How does an antibody grip a surface where basic side chains, costly to strip of water, lie among hydrophobic patches and acidic groups? That is the problem posed by our target, the bacterial small ribosomal subunit protein bS16. Every structure and binding outcome here is a computer prediction, not a measurement.

Target: MVKIRLRRVGARNKPMYRVVVADARSPRDGAFIEVIGHYNPLTEPATFAIDEEKALKWLSRGAKPTNTALSLLTKAGIMEKLESVSAGKVRAAKSEKVTTTTESKSTTEESSQ

Starting antibody Fv: VH: QVQLQESGPGLVKPSETLSLTCTVSGFSIRGKLLHWVRQAPGKGLEWLGVILDRIYENYNTPFTSRLTISVDTSKNQFSLKLSSVTAADTAVYYCARIDPEEEEHWGQGTLVTVSS VL: EIVLTQSPDFQSVTPKEKVTITCRASQSVGALLHWYQQKPDQSPKLLIKHASQLVSGIPSRFSGSGSGTDFTLTINSLEAEDAATYYCQQDIGEEITFGQGTKLEIK

Folding the sequences together gives this model.
């Protein structure tokens, strides 16, 4: 199982974070697979950026974000986009099947349904 | 005005399922991180889990086999079910929108007692 | 699992005095530590976010400091309405955890 979580970088009294994808068994400060963003909680408002394409890739593969990472992904609109993309694919596939019942399948029946 | 309100039975028998609903007004629960937290009498706060629509959920490890959180966006409600309860599950249960990057809002809490 | 240990568990204090509450994390939480106030029979209320950022509407007598594993909540001139239980909370880990609480009472 892979997670999306925060990895500390920066000076002791000026903590900043990278948003990373890592194996759940890896220590928080250990090996990670990919950097997908950054986060500075000390600014007002807090500043962050997340690579949407990388985030969507790993989320679609079942990566589970920790609570703060989830908050950042949600504020970035990535969780909403993940839901929308999934809904769009299902709707499009369903619509396409209905419109082609007379042409591709058989025809069918299948038809169906 | 934002309000979260817990509702459900105040008394549940051991081995049965504790079921609570949080009714939200003042904002739409769609796209929001929504939490359950409990507090046994005279004890501290214990996080139970979080839900985001139908796309993400996470539970505190001891509860993963017994706890389900769900949403009903049409009623602007989210719910908690905790199966196989014991006296150790007696607590005040809070629903909340917890997010340090957003405004936080908590329900008033509801006491659930597990007793024969 | 990140354990938060608060000190003291209980403190009886005189109005207008300075109060200090500490929170120690079993692993570094960076600055992702938050402070809550809970009055009897009330829900928790967020006071300080990200170790030191005062939440809008919270009196300026409250302040927070620290990073990494050691954090402090300070009330610079205690008021009677500050009698409550205080919790630290972290959210950098996989699960949210709270400290065990520090109860303040007014003498």
């Amino acid at each position: 199982m892979v997670k999306i979580r925060l990895r500390r970088v920066g000076a002791r009294n000026k903590p900043m974070y990278r948003v990373v994808v890592a194996d759940a068994r890896s220590p928080r400060d250990g090996a990670f697979i990919e950097v997908i963003g950054h986060y500075n909680p000390l600014t007002e408002p807090a500043t962050f950026a997340i690579d949407e394409e990388k985030a969507l890739k790993w989320l679609s593969r079942g990566a589970k974000p920790t609570n703060t990472a989830l908050s950042l992904l949600t504020k970035a609109g990535i969780m909403e986009k993940l839901e929308s993309v999934s809904a769009g694919k299902v709707r499009a596939a369903k619509s396409e099947k209905v419109t082609t019942t007379t042409e591709s399948k058989s025809t069918t029946e299948e038809s169906s349904q | 005005q934002v309000q979260l309100q817990e509702s459900g039975p105040g008394l549940v028998k051991p081995s049965e399922t504790l079921s609570l609903t949080c009714t939200v007004s003042g904002f739409s629960i769609r796209g929001k991180l929504l939490h359950w937290v409990r507090q046994a009498p005279g004890k501290g706060l214990e996080w139970l889990g979080v839900i985001l629509d139908r796309i993400y959920e996470n539970y505190n490890t001891p509860f993963t086999s017994r706890l389900t959180i769900s949403v009903d966006t049409s009623k602007n409600q989210f719910s908690l079910k905790l199966s196989s309860v014991t006296a150790a599950d007696t607590a005040v249960y809070y629903c909340a929108r917890i997010d340090p990057e957003e405004e936080e809002h908590w329900g008033q809490g509801t006491l659930v007692t597990v007793s024969s | 699992e990140i354990v938060l240990t608060q000190s003291p568990d209980f403190q009886s204090v005189t109005p207008k005095e300075k109060v200090t509450i500490t929170c120690r994390a079993s692993q570094s939480v960076g600055a992702l530590l938050h402070w809550y106030q809970q009055k009897p029979d009330q829900s928790p209320k967020l006071l300080i976010k990200h170790a030191s950022q005062l939440v809008s509407g919270i009196p300026s007598r409250f302040s927070g400091s620290g990073s990494g594993t050691d954090f402090t909540l300070t009330i610079n001139s205690l008021e009677a309405e500050d009698a409550a239980t205080y919790y630290c909370q972290q959210d950098i880990g996989e699960e949210i955890t709270f400290g065990q609480g520090t109860k303040l009472e007014i003498k």

HC and LC mark the binder's heavy and light chains, each numbered sequentially. Every candidate is compared with the parent, the best design so far, and its edits carry forward only where stated.

## Candidate 1: HC 35

HC H35, in CDR-H1, makes no steady target contact. Suppose we change H to L at position 35. Is the binder poorer?

Prediction: Yes, far poorer, with no reliable pose. Contacts do not explain this; the histidine may support the binder's own structure.

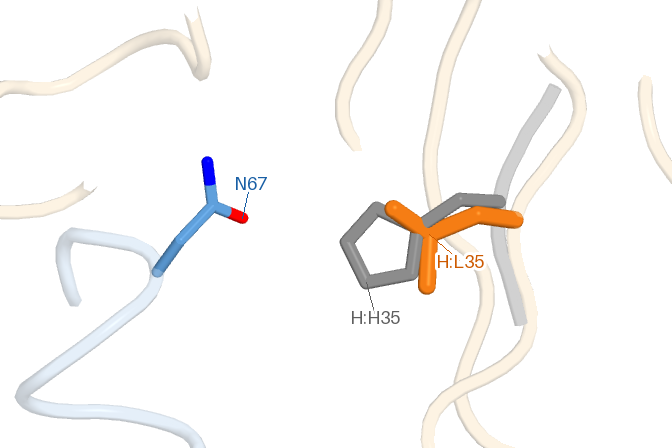
HC H to L at position 35, with the old side chain gray, the new orange and target N67 blue. Throughout, dashed lines are the polar contacts of just the one model drawn; the text follows the consensus of the predictions, so the two can differ.

## Candidate 2: LC 50

LC H50, in CDR-L2, hydrogen-bonds to target Y39 and the backbone of P41. Is H to W at position 50 a good or bad idea?

Prediction: Neither; binding holds steady. Tryptophan rests against both residues in a shifted pose, so packing may offset the lost hydrogen bonds.

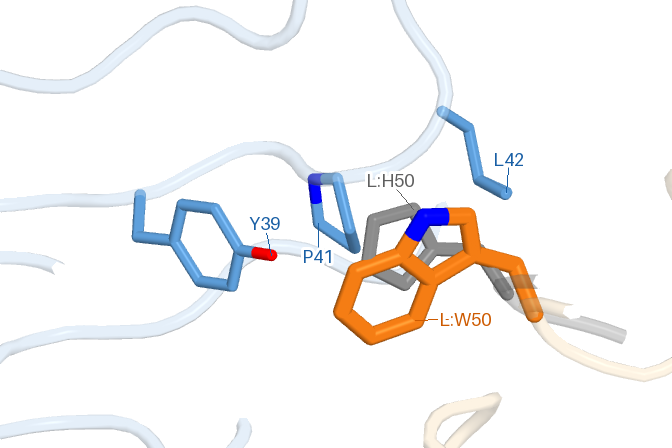
LC H to W at position 50, with target Y39, P41 and L42.

## Candidate 3: HC 50, LC 28 and 94

HC V50 grazes target N67, LC S28 grazes target R8 and R28, and LC E94 salt-bridges target K3. With HC V to S at position 50, LC S to W at position 28 and LC E to W at position 94, does binding match, exceed or fall short of the parent's?

Prediction: It falls short, and the pose is uncertain. Two bulky tryptophans may crowd the interface, but no edit is isolated.

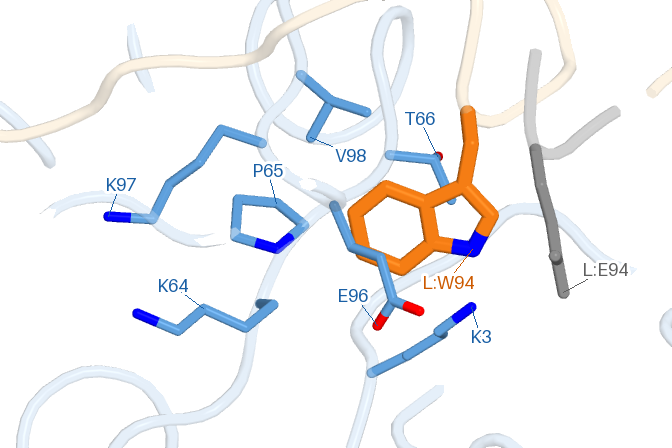
LC E to W at position 94, with target K3, K64 and T66.

## Candidate 4: LC 32, 50 and 92

LC L32, H50 and I92 together cover target L6, Y17, R28, Y39, P41 and T68. Will L to S at position 32, H to V at position 50 and I to V at position 92 engage the target more strongly?

Prediction: No, far less strongly. No dependable pose emerges; shrinking all three side chains probably leaves this patch poorly filled.

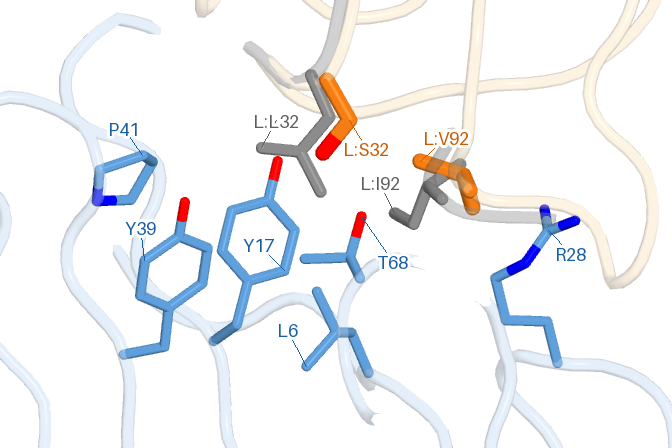
LC L to S at position 32 and I to V at position 92, overlaid on the parent's pose, with target L6, Y17 and Y39.

## Candidate 5: LC 93

LC G93, in CDR-L3, brushes target R28, T66 and N67. Does binding rise after G to Y at position 93?

Prediction: No, it falls, leaving no convincing pose. The loop may need glycine's small size or backbone freedom.

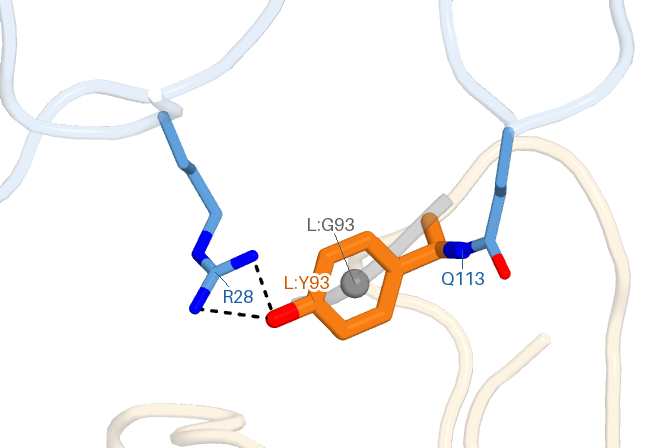
LC G to Y at position 93, with target R28 and Q113.

## Candidate 6: HC 55, LC 27

HC I55 lies against target M79 and E83, while LC Q27 hydrogen-bonds to target R28. Do HC I to E at position 55 and LC Q to Y at position 27 make a stronger binder?

Prediction: No, a weaker one, with an unresolved pose. Glutamate may repel target E83, though the LC edit could also contribute.

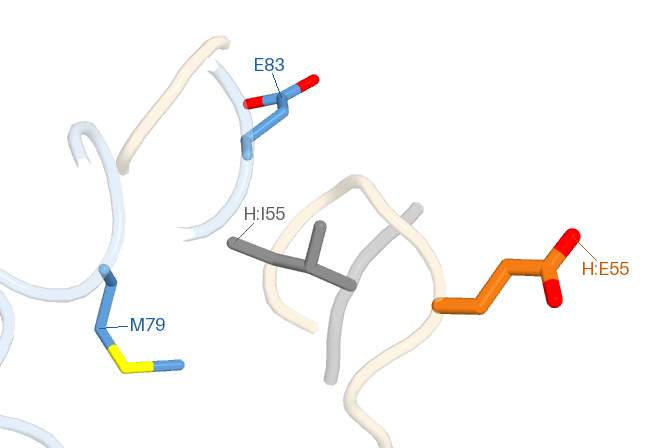
HC I to E at position 55, overlaid on the parent's pose, with target M79 and E83.

## Candidate 7: HC 56 and 58

In CDR-H2, HC Y56 packs against target K64, P65 and L70, and HC N58 hydrogen-bonds to that lysine. Suppose we change Y to E at position 56 and N to Y at position 58. Does binding suffer?

Prediction: Yes, severely, and no pose is trustworthy. Replacing a packed ring with a charge is a plausible cause, but the edits cannot be separated.

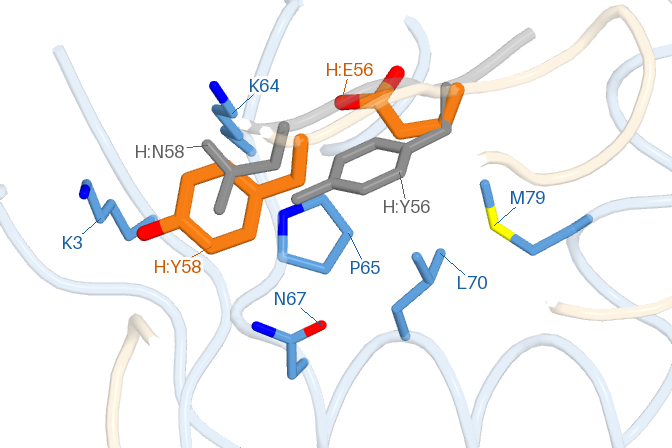
HC Y to E at position 56 and N to Y at position 58, with target K64, P65 and L70.

## Candidate 8: LC 30

LC G30, in CDR-L1, scarcely reaches target P15 and Y17. Is G to D at position 30 a good or bad idea?

Prediction: Good; affinity rises, and this becomes the parent. Aspartate packs against target Y17 as the pose shifts, and its charge probably suits nearby target R8 and R28.

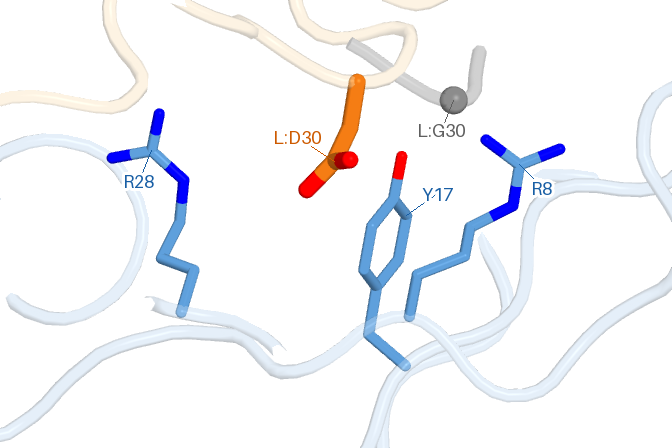
LC G to D at position 30, with target R8, Y17 and R28.

## Candidate 9: LC 91

LC D91, in CDR-L3, touches target N67 and hydrogen-bonds to T68. Does D to S at position 91 retain, exceed or fall short of the parent's binding?

Prediction: It exceeds it and carries forward. The pose shifts but these contacts persist, so they do not explain the gain. A neutral hydroxyl may cost less to bury.

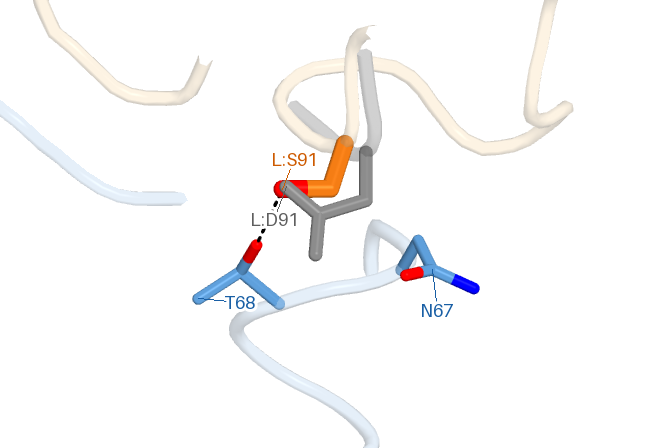
LC D to S at position 91, with target N67 and T68.

## Candidate 10: HC 58 and 101, LC 31

HC N58 now lacks steady contacts, HC E101 in CDR-H3 meets target Y39 and A46, and LC A31 meets target P15 and Y17. Will HC N to L at position 58, HC E to D at position 101 and LC A to Q at position 31 tighten binding?

Prediction: Yes, greatly, and all three enter the parent. HC D101 adds a salt bridge to target K75, LC Q31 adds hydrogen bonds to target Y17 and the R12 backbone, and HC L58 finds no steady partner. The shorter acid may fit better, but no edit earns sole credit.

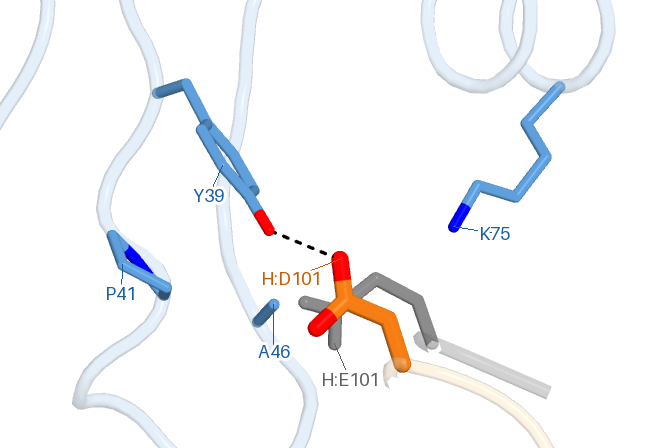
HC E to D at position 101, with target Y39, A46 and K75.

## Candidate 11: LC 31 and 92

LC Q31 holds those hydrogen bonds, and LC I92 leans on target R28. Does binding rise after Q to A at position 31 and I to D at position 92?

Prediction: Yes, it rises, and both are kept. Glutamine's extra bonds vanish, while LC D92 salt-bridges target R28. That charge pairing may outweigh the loss, though the edits act together.

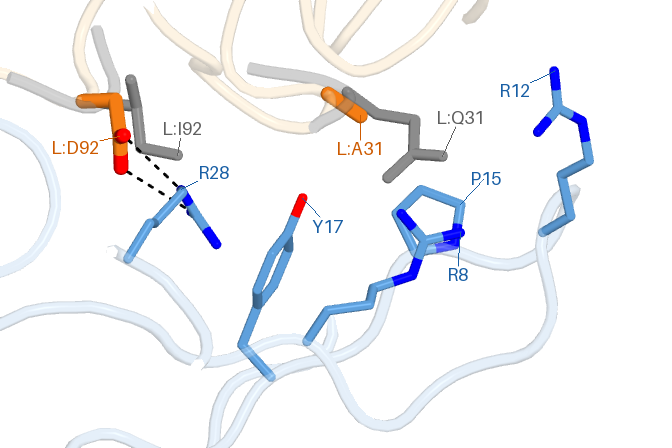
LC Q to A at position 31 and I to D at position 92, with target R12, Y17 and R28.

## Candidate 12: HC 33, 58 and 101

HC L33 packs against target helix residues L70, S71 and T74, HC L58 has no steady partner, and HC D101 pairs with target K75. Do L to A at position 33, L to F at position 58 and D to N at position 101 give a stronger binder?

Prediction: No, a weaker one. Alanine only grazes target L70, phenylalanine stays unengaged, and asparagine hydrogen-bonds to target Y39 and S71 without the salt bridge. Lost packing and lost charge may both matter.

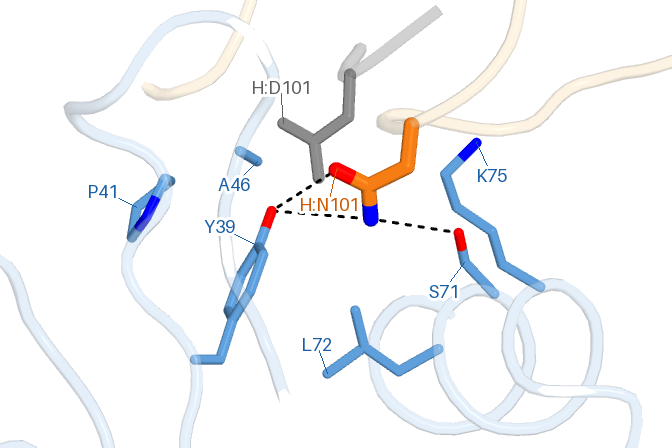
HC D to N at position 101, with target Y39, S71 and K75.

## Candidate 13: HC 57 and 58, LC 32

HC E57 skims target A93, HC L58 remains unengaged, and LC L32 sits against target L6 and Y17. Suppose we make HC E to T at position 57, HC L to I at position 58 and LC L to K at position 32. Is the binder poorer?

Prediction: Yes, poorer. The new HC residues make only glancing contacts. Lysine keeps the packing but brings positive charge near target R28, a likely penalty.

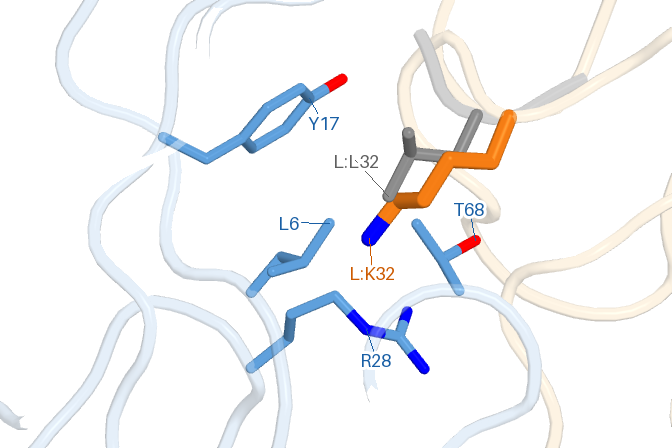
LC L to K at position 32, with target L6, Y17 and R28.

## Candidate 14: HC 57

HC E57, in CDR-H2, only just reaches target A93. Is E to D at position 57 good or bad for binding?

Prediction: Neither, really. Aspartate salt-bridges target R91, but a pairing on this loop may be too exposed to add much.

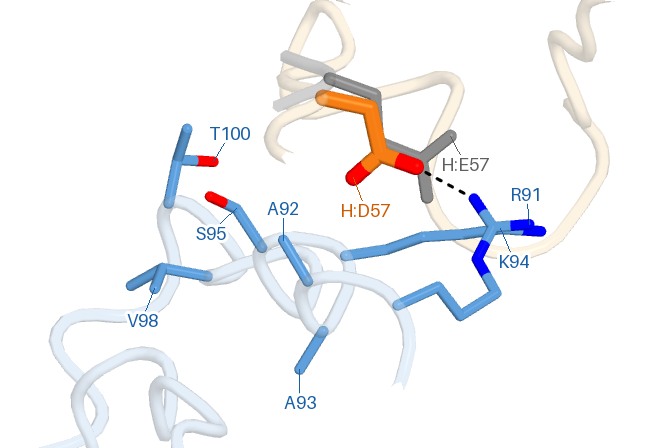
HC E to D at position 57, with target R91 and A93.

## Candidate 15: LC 94

LC E94, in CDR-L3, now rests against target K64. Does E to Y at position 94 retain, beat or trail the parent's binding?

Prediction: It retains it. Tyrosine spreads across target K3, K64, P65 and T66, while LC D30 and D92 lose packing against target R28, perhaps cancelling the benefit.

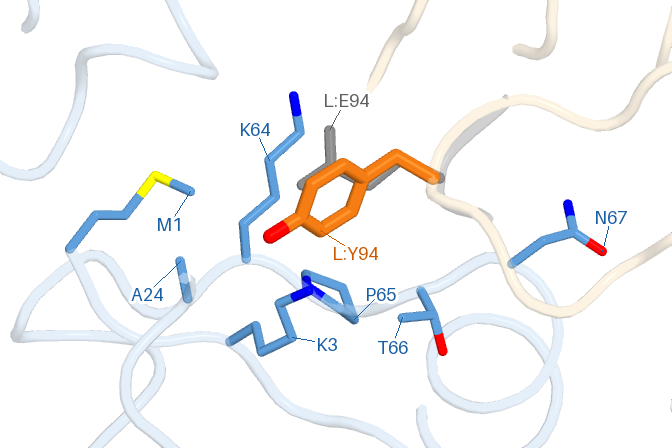
LC E to Y at position 94, with target K3, K64, P65 and T66.

## Candidate 16: HC 55, LC 96

HC I55 contacts target M79 and E83, and LC I96 contacts target N67. Will HC I to R at position 55 and LC I to Y at position 96 engage the target more strongly?

Prediction: No, less strongly. Arginine moves to target E80, tyrosine stays against target N67, and LC D30 loses a salt bridge to target R8. That loss, or leaving target M79, could be responsible.

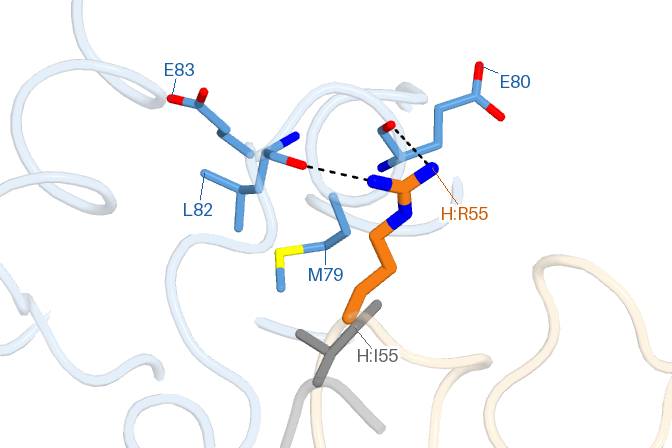
HC I to R at position 55, with target M79, E80 and E83.

## Candidate 17: HC 54

HC R54, in CDR-H2, has no lasting target contact. Does R to Q at position 54 make a stronger binder?

Prediction: No, an equivalent one. Glutamine merely brushes target E83 in a shifted pose, suggesting a peripheral position.

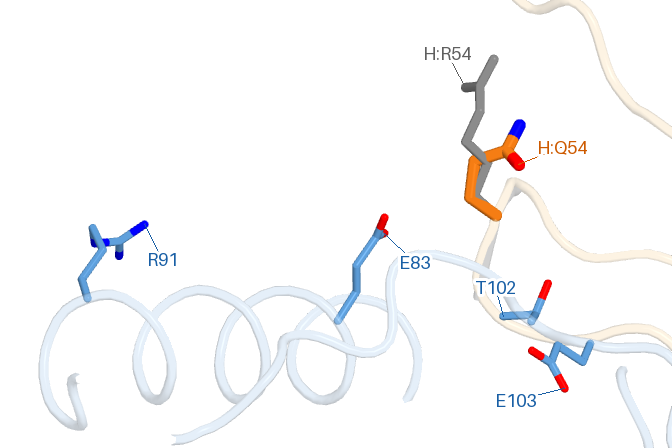
HC R to Q at position 54, with target E83 and R91.

## What does this target want?

Candidate 11 is the best overall, predicted to bind far better than the start. It carries the new residues HC L58 and D101, and LC D30, S91 and D92.

Final design: VH: QVQLQESGPGLVKPSETLSLTCTVSGFSIRGKLLHWVRQAPGKGLEWLGVILDRIYELYNTPFTSRLTISVDTSKNQFSLKLSSVTAADTAVYYCARIDPDEEEHWGQGTLVTVSS VL: EIVLTQSPDFQSVTPKEKVTITCRASQSVDALLHWYQQKPDQSPKLLIKHASQLVSGIPSRFSGSGSGTDFTLTINSLEAEDAATYYCQQSDGEEITFGQGTKLEIK

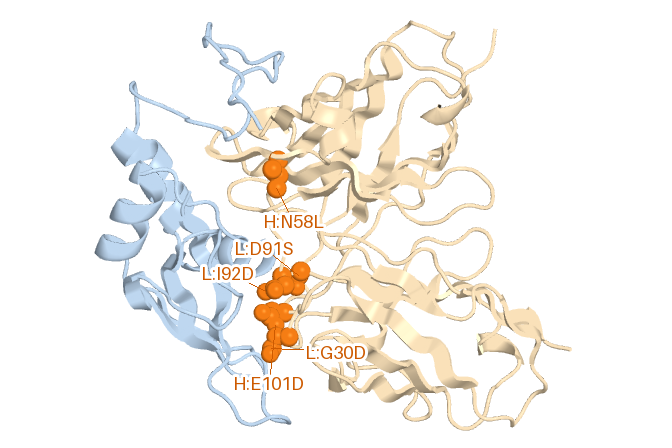
The final complex, with the target pale blue, the binder pale orange and side chains that differ from the start as orange spheres.

The predictions favor acids facing the target's basic residues: LC D30 at target R8, LC D92 at target R28, and HC D99, D101 and E102 around target K75. They also favor hydrophobic cover, with HC L33, L52, I55 and Y56 over target L70, T74 and M79, and LC L32 against target L6 and Y17. Small residues, LC S91 and G93, suit the backbone hydrogen bonds to target T68 and N67, while histidine or tryptophan serves at LC 50.

Avoid leucine at HC 35 and bulk at LC 93. With less certainty, since those edits come in groups, the predictions also discourage charge at HC 55 or 56, lysine at LC 32, and shrinking the leucines at HC 33 and LC 32.